Researcher: The target is a RelE/ParE family toxin from a type II toxin-antitoxin system in Methylococcaceae: MKYAFHPEAADEYAETVAYYKSLRTELGMRFDKAIKSVIASACELPARYRLELPPTIHKGRVQGFPYNVIFREVEDGIQILAVAHHRRRPLYWLGRV

The starting design is an 89-residue minibinder: SLAELFARDPERFYEAAKRMFRKSVEGALEAFEEMLDSGLVPEKNALELMVILYKIVKHSEKGMEVLEELAEYAREVMAEQRRRARRSR

The predicted pose of the binder on its target:
């Protein structure tokens, strides 16, 4: 039931929140809430999200934003591998595994 | 076989895979699809395989396209393996 960010995923998250906040504060807050919603849902049951790569890497859509949370199951929870814009090349985060 | 090499000696597998991609990206795709079809790559090791191949192709547009196709193929093969395992119970 725990989660952690890979350092590069944490950077992507912070940068994206900052980007949306620079447009409008409440948009940044909505993005942050949407990310946290995916993380909480993934911690509850990772298997509800599609496998991006077997056996343990899943992809969860960030509602209302052109982003996915890429995460993997780990012994005590999940590790966030990427906060990935839909236009990023698929699998660009593989080096973080 | 590639699957046996992958299991026994990942460093030699890495070097062999590099040579295969340099020779023919399409040929590499076919060989790795056959490797997955063999049943000799356990699902638990599929991620390790993809990471090794990524390190080889991450700077090549065509190589990354092959990796994306191979990822889709791996999903299909592993899903079929899971279905067969359920039926035999």
């Amino acid at each position: 039931m725990k989660y952690a960010f890979h350092p590069e995923a944490a950077d992507e998250y912070a940068e994206t929140v900052a980007y949306y906040k620079s447009l409008r504060t409440e948009l940044g807050m909505r993005f942050d809430k949407a990310i946290k919603s995916v993380i909480a849902s993934a911690c509850e049951l990772p298997a509800r999200y599609r496998l991006e790569l077997p056996p343990t890497i899943h992809k969860g859509r960030v509602q209302g934003f052109p982003y996915n949370v890429i995460f993997r199951e780990v012994e005590d929870g999940i590790q966030i591998l990427a906060v990935a814009h839909h236009r990023r090349r698929p699998l660009y985060w593989l080096g973080r595994v | 076989s590639l699957a046996e090499l992958f299991a026994r000696d990942p460093e030699r597998f890495y070097e062999a895979a590099k040579r295969m991609f340099r020779k023919s990206v399409e040929g590499a795709l076919e060989a790795f699809e056959e490797m997955l079809d063999s049943g000799l790559v356990p699902e638990k090791n599929a991620l390790e395989l993809m990471v090794i191949l990524y390190k080889i192709v991450k700077h090549s547009e065509k190589g990354m396209e092959v990796l994306e196709e191979l990822a889709e193929y791996a999903r299909e093969v592993m899903a079929e393996q899971r279905r067969r395992a359920r039926r035999s119970r």

How does it sit?

Modeller: All structures and binding outcomes here are computed, not measured. The binder uses its fourth and fifth helices. On the fourth, Glu43 meets the target's Pro55, Leu47 meets Ile57 and Val97, Met50 meets Leu53, and Val51 meets Val97. Tyr54 lies against the target's Tyr92, Leu94 and Gly95, hydrogen-bonding to the Tyr92 backbone.

On the fifth, Glu61 and Glu68 form salt bridges with the target's Arg89, which Met64 also touches. Leu67 rests on the target's Leu91, Glu68 on Pro90 and Met78 on Pro54, while Arg75 hydrogen-bonds to the backbone of Glu52. This design is our first incumbent, the best so far, and each mutation is made on the incumbent.

Researcher: Is tyrosine in place of the binder's Glu61 neutral for binding?

Modeller: No, it is predicted to be very detrimental. Glutamate pairs with the target's positive Arg89, and tyrosine is uncharged and bulkier. The mutant has no reliable docked position, so the lost charge pair is a likely cause, though size may contribute.

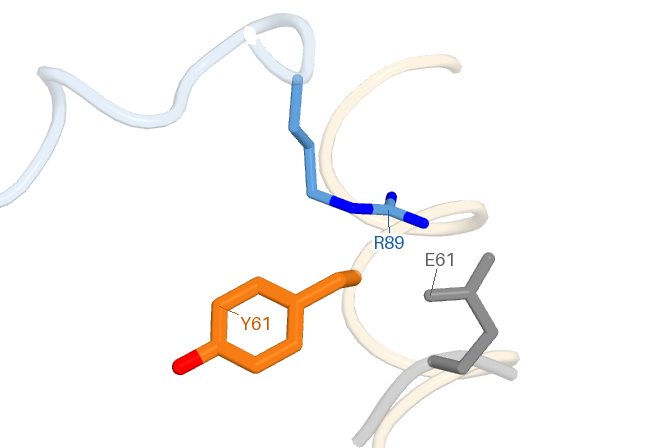
Tyrosine in place of Glu61, overlaid on the earlier pose near Arg89, with the old side chain gray, the new one orange and target residues blue. In every panel, a dashed line is a polar contact in that particular model; some don't hold up in repeat predictions, and the text doesn't count them.

Researcher: Can a mutant with aspartate in place of Glu68 out-bind the incumbent?

Modeller: No, it is predicted to fall short. Aspartate still pairs with the target's Arg89 but, one carbon shorter, no longer touches Pro90. The binder's Glu61 also loses its bridge to Arg89. Binder Glu43 gains contact with target Pro54, and Arg75 a salt bridge to target Glu52, apparently without compensating. Reach seems to matter along with charge.

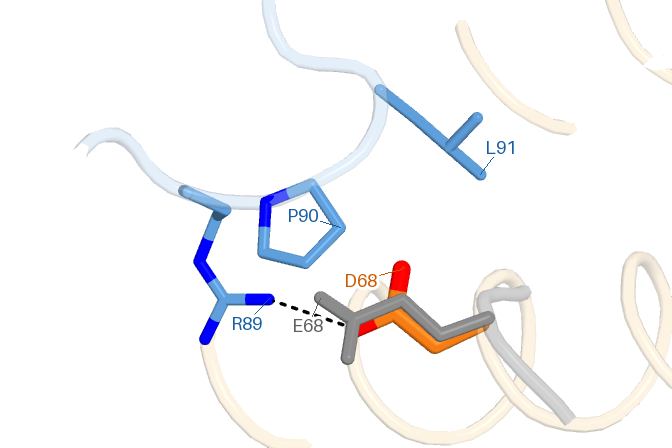
Aspartate in place of Glu68, with the target's Arg89, Pro90 and Leu91.

Researcher: What is the expected outcome of lysine in place of Arg75?

Modeller: Probably unchanged binding, so the incumbent stays. Lysine gives up the hydrogen bond to the target's Glu52 backbone and comes near the like-charged Arg50, but it also settles against Pro54. These changes may offset one another.

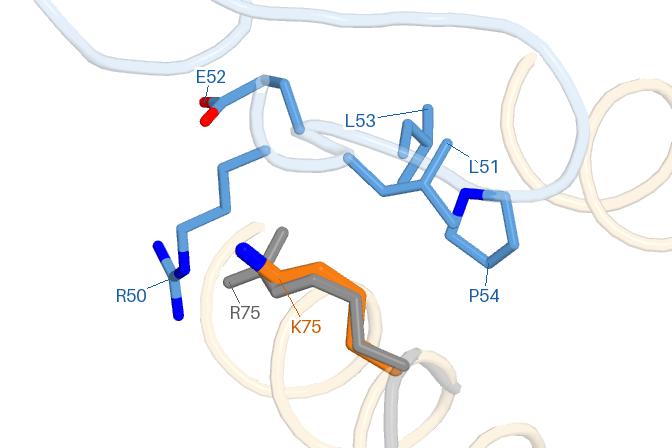
Lysine in place of Arg75, with the target's Arg50, Glu52 and Pro54.

Researcher: With alanine in place of Leu47, would the binder hold on more firmly?

Modeller: No, far less firmly, by prediction. Leucine nestles against the target's Ile57 and Val97, and with alanine the complex has no dependable arrangement. A lone methyl group probably leaves that hydrophobic patch unfilled.

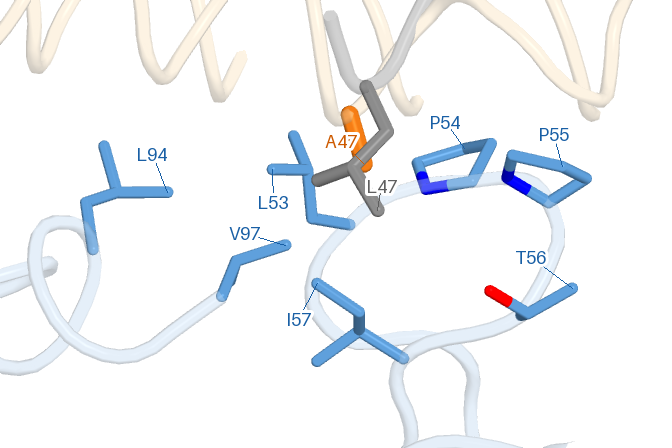
Alanine in place of Leu47, with target residues including Ile57 and Val97.

Researcher: Does tryptophan in place of Arg75 make the binder less effective?

Modeller: Yes, less effective in the prediction. Arginine reaches the target's Glu52 backbone, whereas this mutant's placement is too uncertain to describe contacts. Since lysine is tolerated, the site may prefer a flexible, positive side chain to a rigid ring.

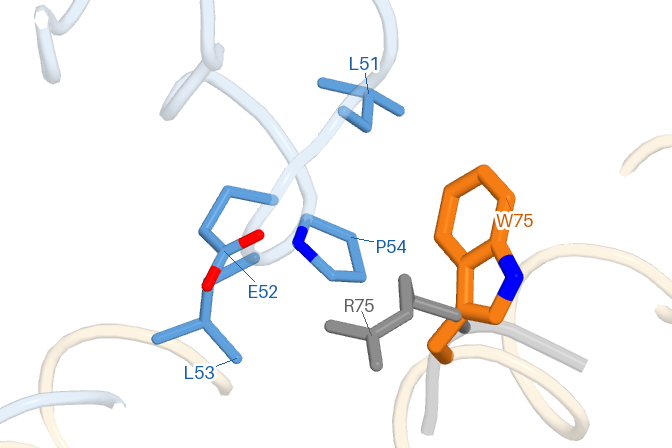
Tryptophan in place of Arg75, with the target's Leu51, Glu52, Leu53 and Pro54.

Researcher: Assume phenylalanine in place of Ala46. Is binding predicted to drop?

Modeller: No, it is predicted to rise, and this mutant becomes the incumbent. Alanine only grazes the target's Pro54, while phenylalanine lies against both Leu53 and Pro54. Aromatic rings pair well with proline, and this one probably covers nonpolar surface that alanine leaves open.

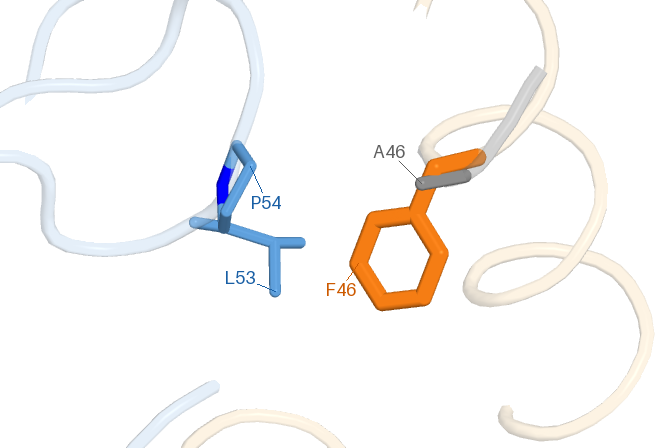
Phenylalanine in place of Ala46, with the target's Leu53 and Pro54.

Researcher: Is phenylalanine in place of Leu47 a neutral change?

Modeller: No, the modelled effect is severely detrimental. Where leucine fits against the target's Ile57 and Val97, the ring leaves the binder without a convincing pose. With both a smaller and a larger hydrophobic residue faring badly, this spot appears to select for shape.

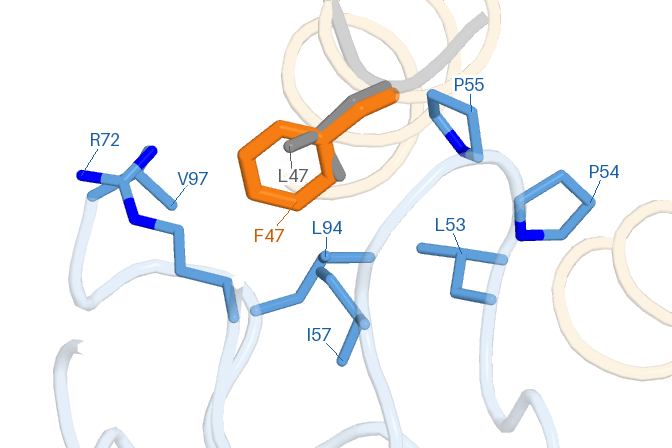
Phenylalanine in place of Leu47, with target residues including Ile57 and Val97.

Researcher: Can tryptophan in place of Phe46 beat the incumbent?

Modeller: Yes, it is predicted to, and it is carried forward. Tryptophan keeps the contact with the target's Pro54 but drops Leu53. Elsewhere, binder Ala74 now touches Pro54 and Met78 reaches target Leu51, while Glu43 leaves target Pro55. The benefit may come from the broader ring together with a slight reseating of the fifth helix on this loop.

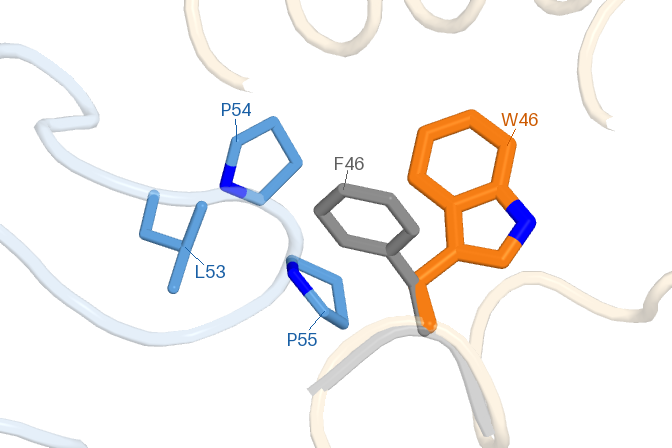
Tryptophan in place of Phe46, with the target's Leu53, Pro54 and Pro55.

Researcher: What should we expect from glycine in place of Ala74?

Modeller: Probably diminished binding. Alanine's methyl group rests on the target's Pro54, which glycine hardly reaches. Glycine also tends to loosen helices, so both packing and helix stability could suffer.

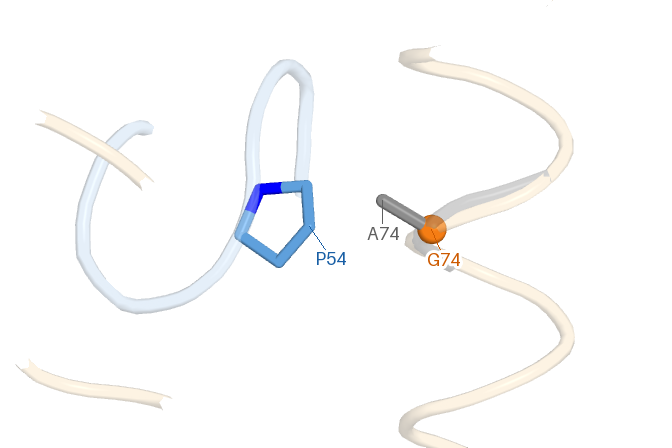
Glycine in place of Ala74, with the target's Pro54.

Researcher: Would lysine in place of Glu30 give a firmer hold?

Modeller: No, the predicted hold is about as firm, and the mutation is not kept. This position is on the binder's third helix, where neither side chain makes lasting contact with the target, so the reversed charge has little to act on.

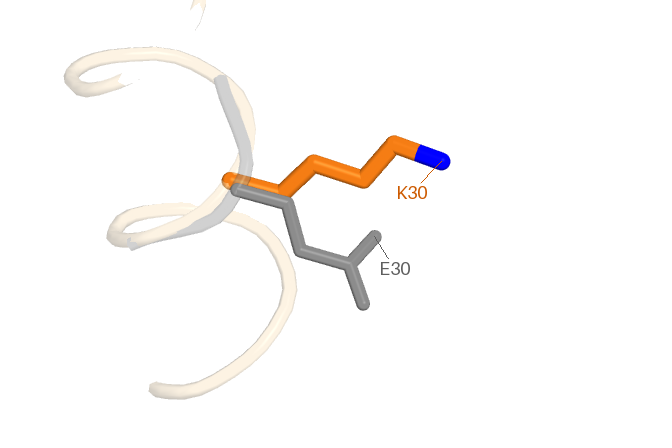
Lysine in place of Glu30, with no target residue close enough to draw.

Researcher: Does lysine in place of Leu29 make the binder less effective?

Modeller: No, it is modelled as equally effective, so Leu29 stays. This swaps a hydrophobic residue for a charged one on the third helix, but neither consistently touches the target.

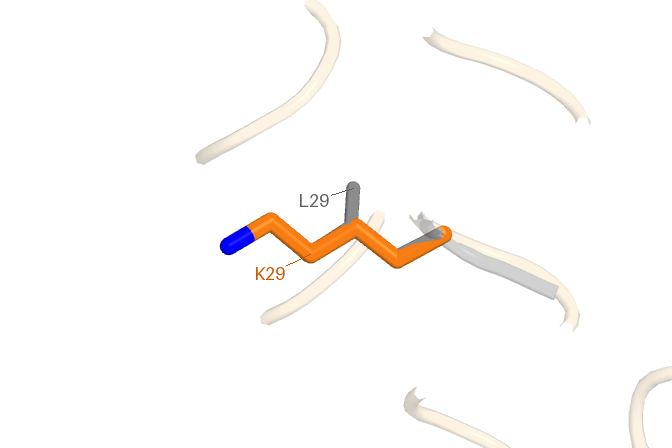
Lysine in place of Leu29, with no target residue in range.

Researcher: Suppose we have tyrosine in place of Leu67. Does predicted binding drop?

Modeller: Yes, sharply. Leucine sits against the target's Leu91, and with tyrosine no trustworthy pose emerges. A longer, rigid ring with a polar tip may not fit this nonpolar spot.

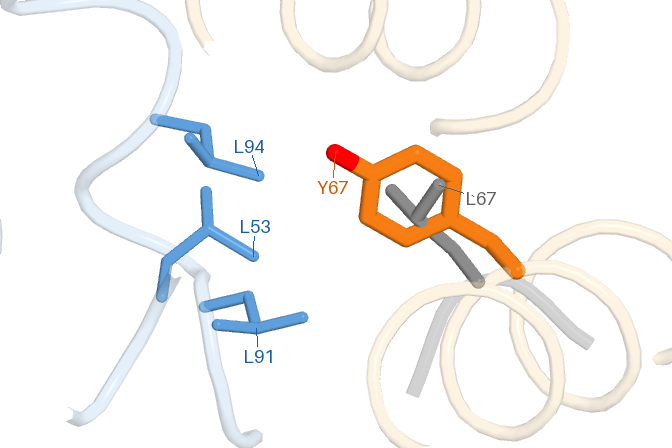
Tyrosine in place of Leu67, with the target's Leu53, Leu91 and Leu94.

Researcher: Is lysine in place of Glu48 neutral?

Modeller: Yes, it is predicted to be neutral, and the incumbent stands. Although it adjoins the binder's Leu47 on the fourth helix, neither residue here engages the target steadily. Neighbouring positions on a helix point in different directions.

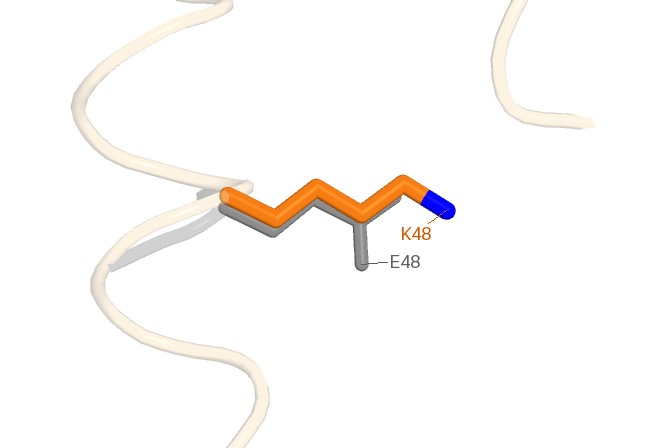
Lysine in place of Glu48, with no target residue near enough to show.

Researcher: Can a mutant with lysine in place of Glu33 out-bind the incumbent?

Modeller: No, the prediction is a tie, so Glu33 remains. This is another third-helix position with no persistent target contact before or after.

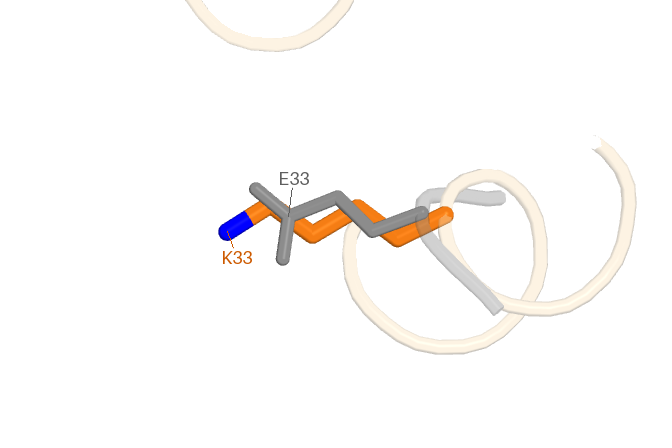
Lysine in place of Glu33, with no target residue within drawing distance.

Researcher: What is the expected outcome of lysine in place of Tyr73?

Modeller: Probably improved binding, and this mutant is the new incumbent. Neither residue at this fifth-helix position has a stable contact with the target. Elsewhere, the target's Leu91 exchanges its contact with binder Leu67 for one with Met64. The effect may be indirect, and the contacts do not really explain it.

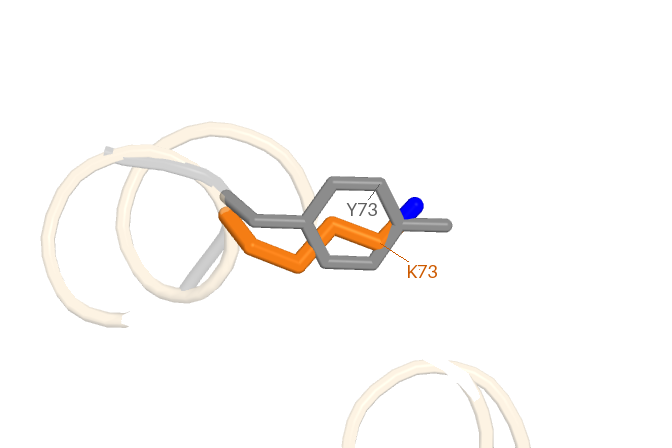
Lysine in place of Tyr73, with no target residue close enough to appear.

Researcher: With phenylalanine in place of Trp46 in this incumbent, would the binder hold on more firmly?

Modeller: No, less firmly, as predicted, so tryptophan stays. Both rings touch the target's Pro54. Binder Leu47 gains a contact with target Leu53, and target Leu91 passes from Met64 back to Leu67. Those shifts offer no clear reason, but tryptophan comes out ahead both with and without Lys73, perhaps because it covers the proline more fully.

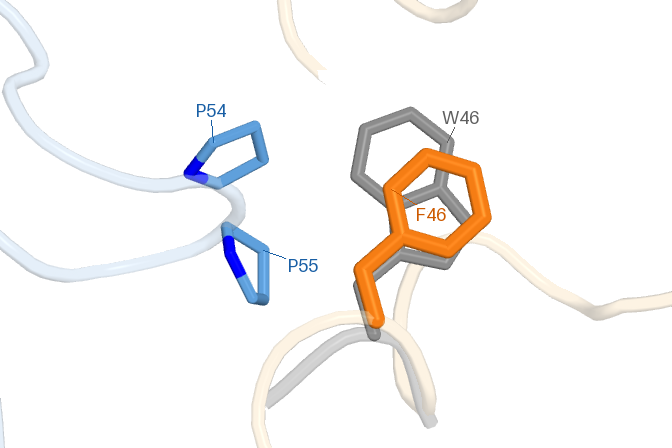
Phenylalanine in place of Trp46, with the target's Pro54 and Pro55.

Researcher: Which design is best overall?

Modeller: The one with tryptophan in place of Ala46 and lysine in place of Tyr73. Its modelled interface is confident, and its predicted binding is far better than the starting design's. Its sequence is: SLAELFARDPERFYEAAKRMFRKSVEGALEAFEEMLDSGLVPEKNWLELMVILYKIVKHSEKGMEVLEELAEKAREVMAEQRRRARRSR

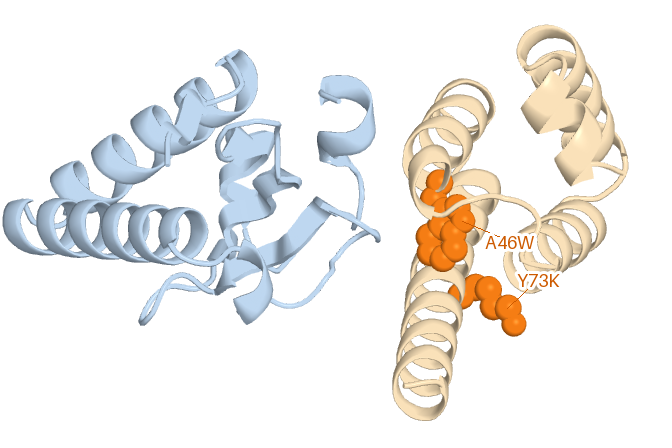
The whole final complex, with the target pale blue, the binder pale orange and the side chains that differ from the start as orange spheres.

Researcher: So what does this target want from a binder?

Modeller: The predictions favor nonpolar cover for the target's loop around Pro54: a large aromatic at binder position 46, preferably tryptophan, and alanine rather than glycine at 74. Position 75 accepts arginine or lysine, with tryptophan best avoided. Against the target's Ile57 and Val97, they favor leucine at 47, and disfavor both alanine and phenylalanine. At the target's Arg89, they favor glutamates at 61 and 68, without trading the first for tyrosine or shortening the second.

Binder Met50, Val51, Tyr54, Met64 and Met78 supply further packing, though no mutation tests them. Lysine makes little predicted difference at 29, 30, 33 or 48, and is favored over tyrosine at 73 for unclear reasons. Extra bulk appears useful where a small residue leaves room, as at 46, but rings are best avoided in place of the leucines at 47 and 67.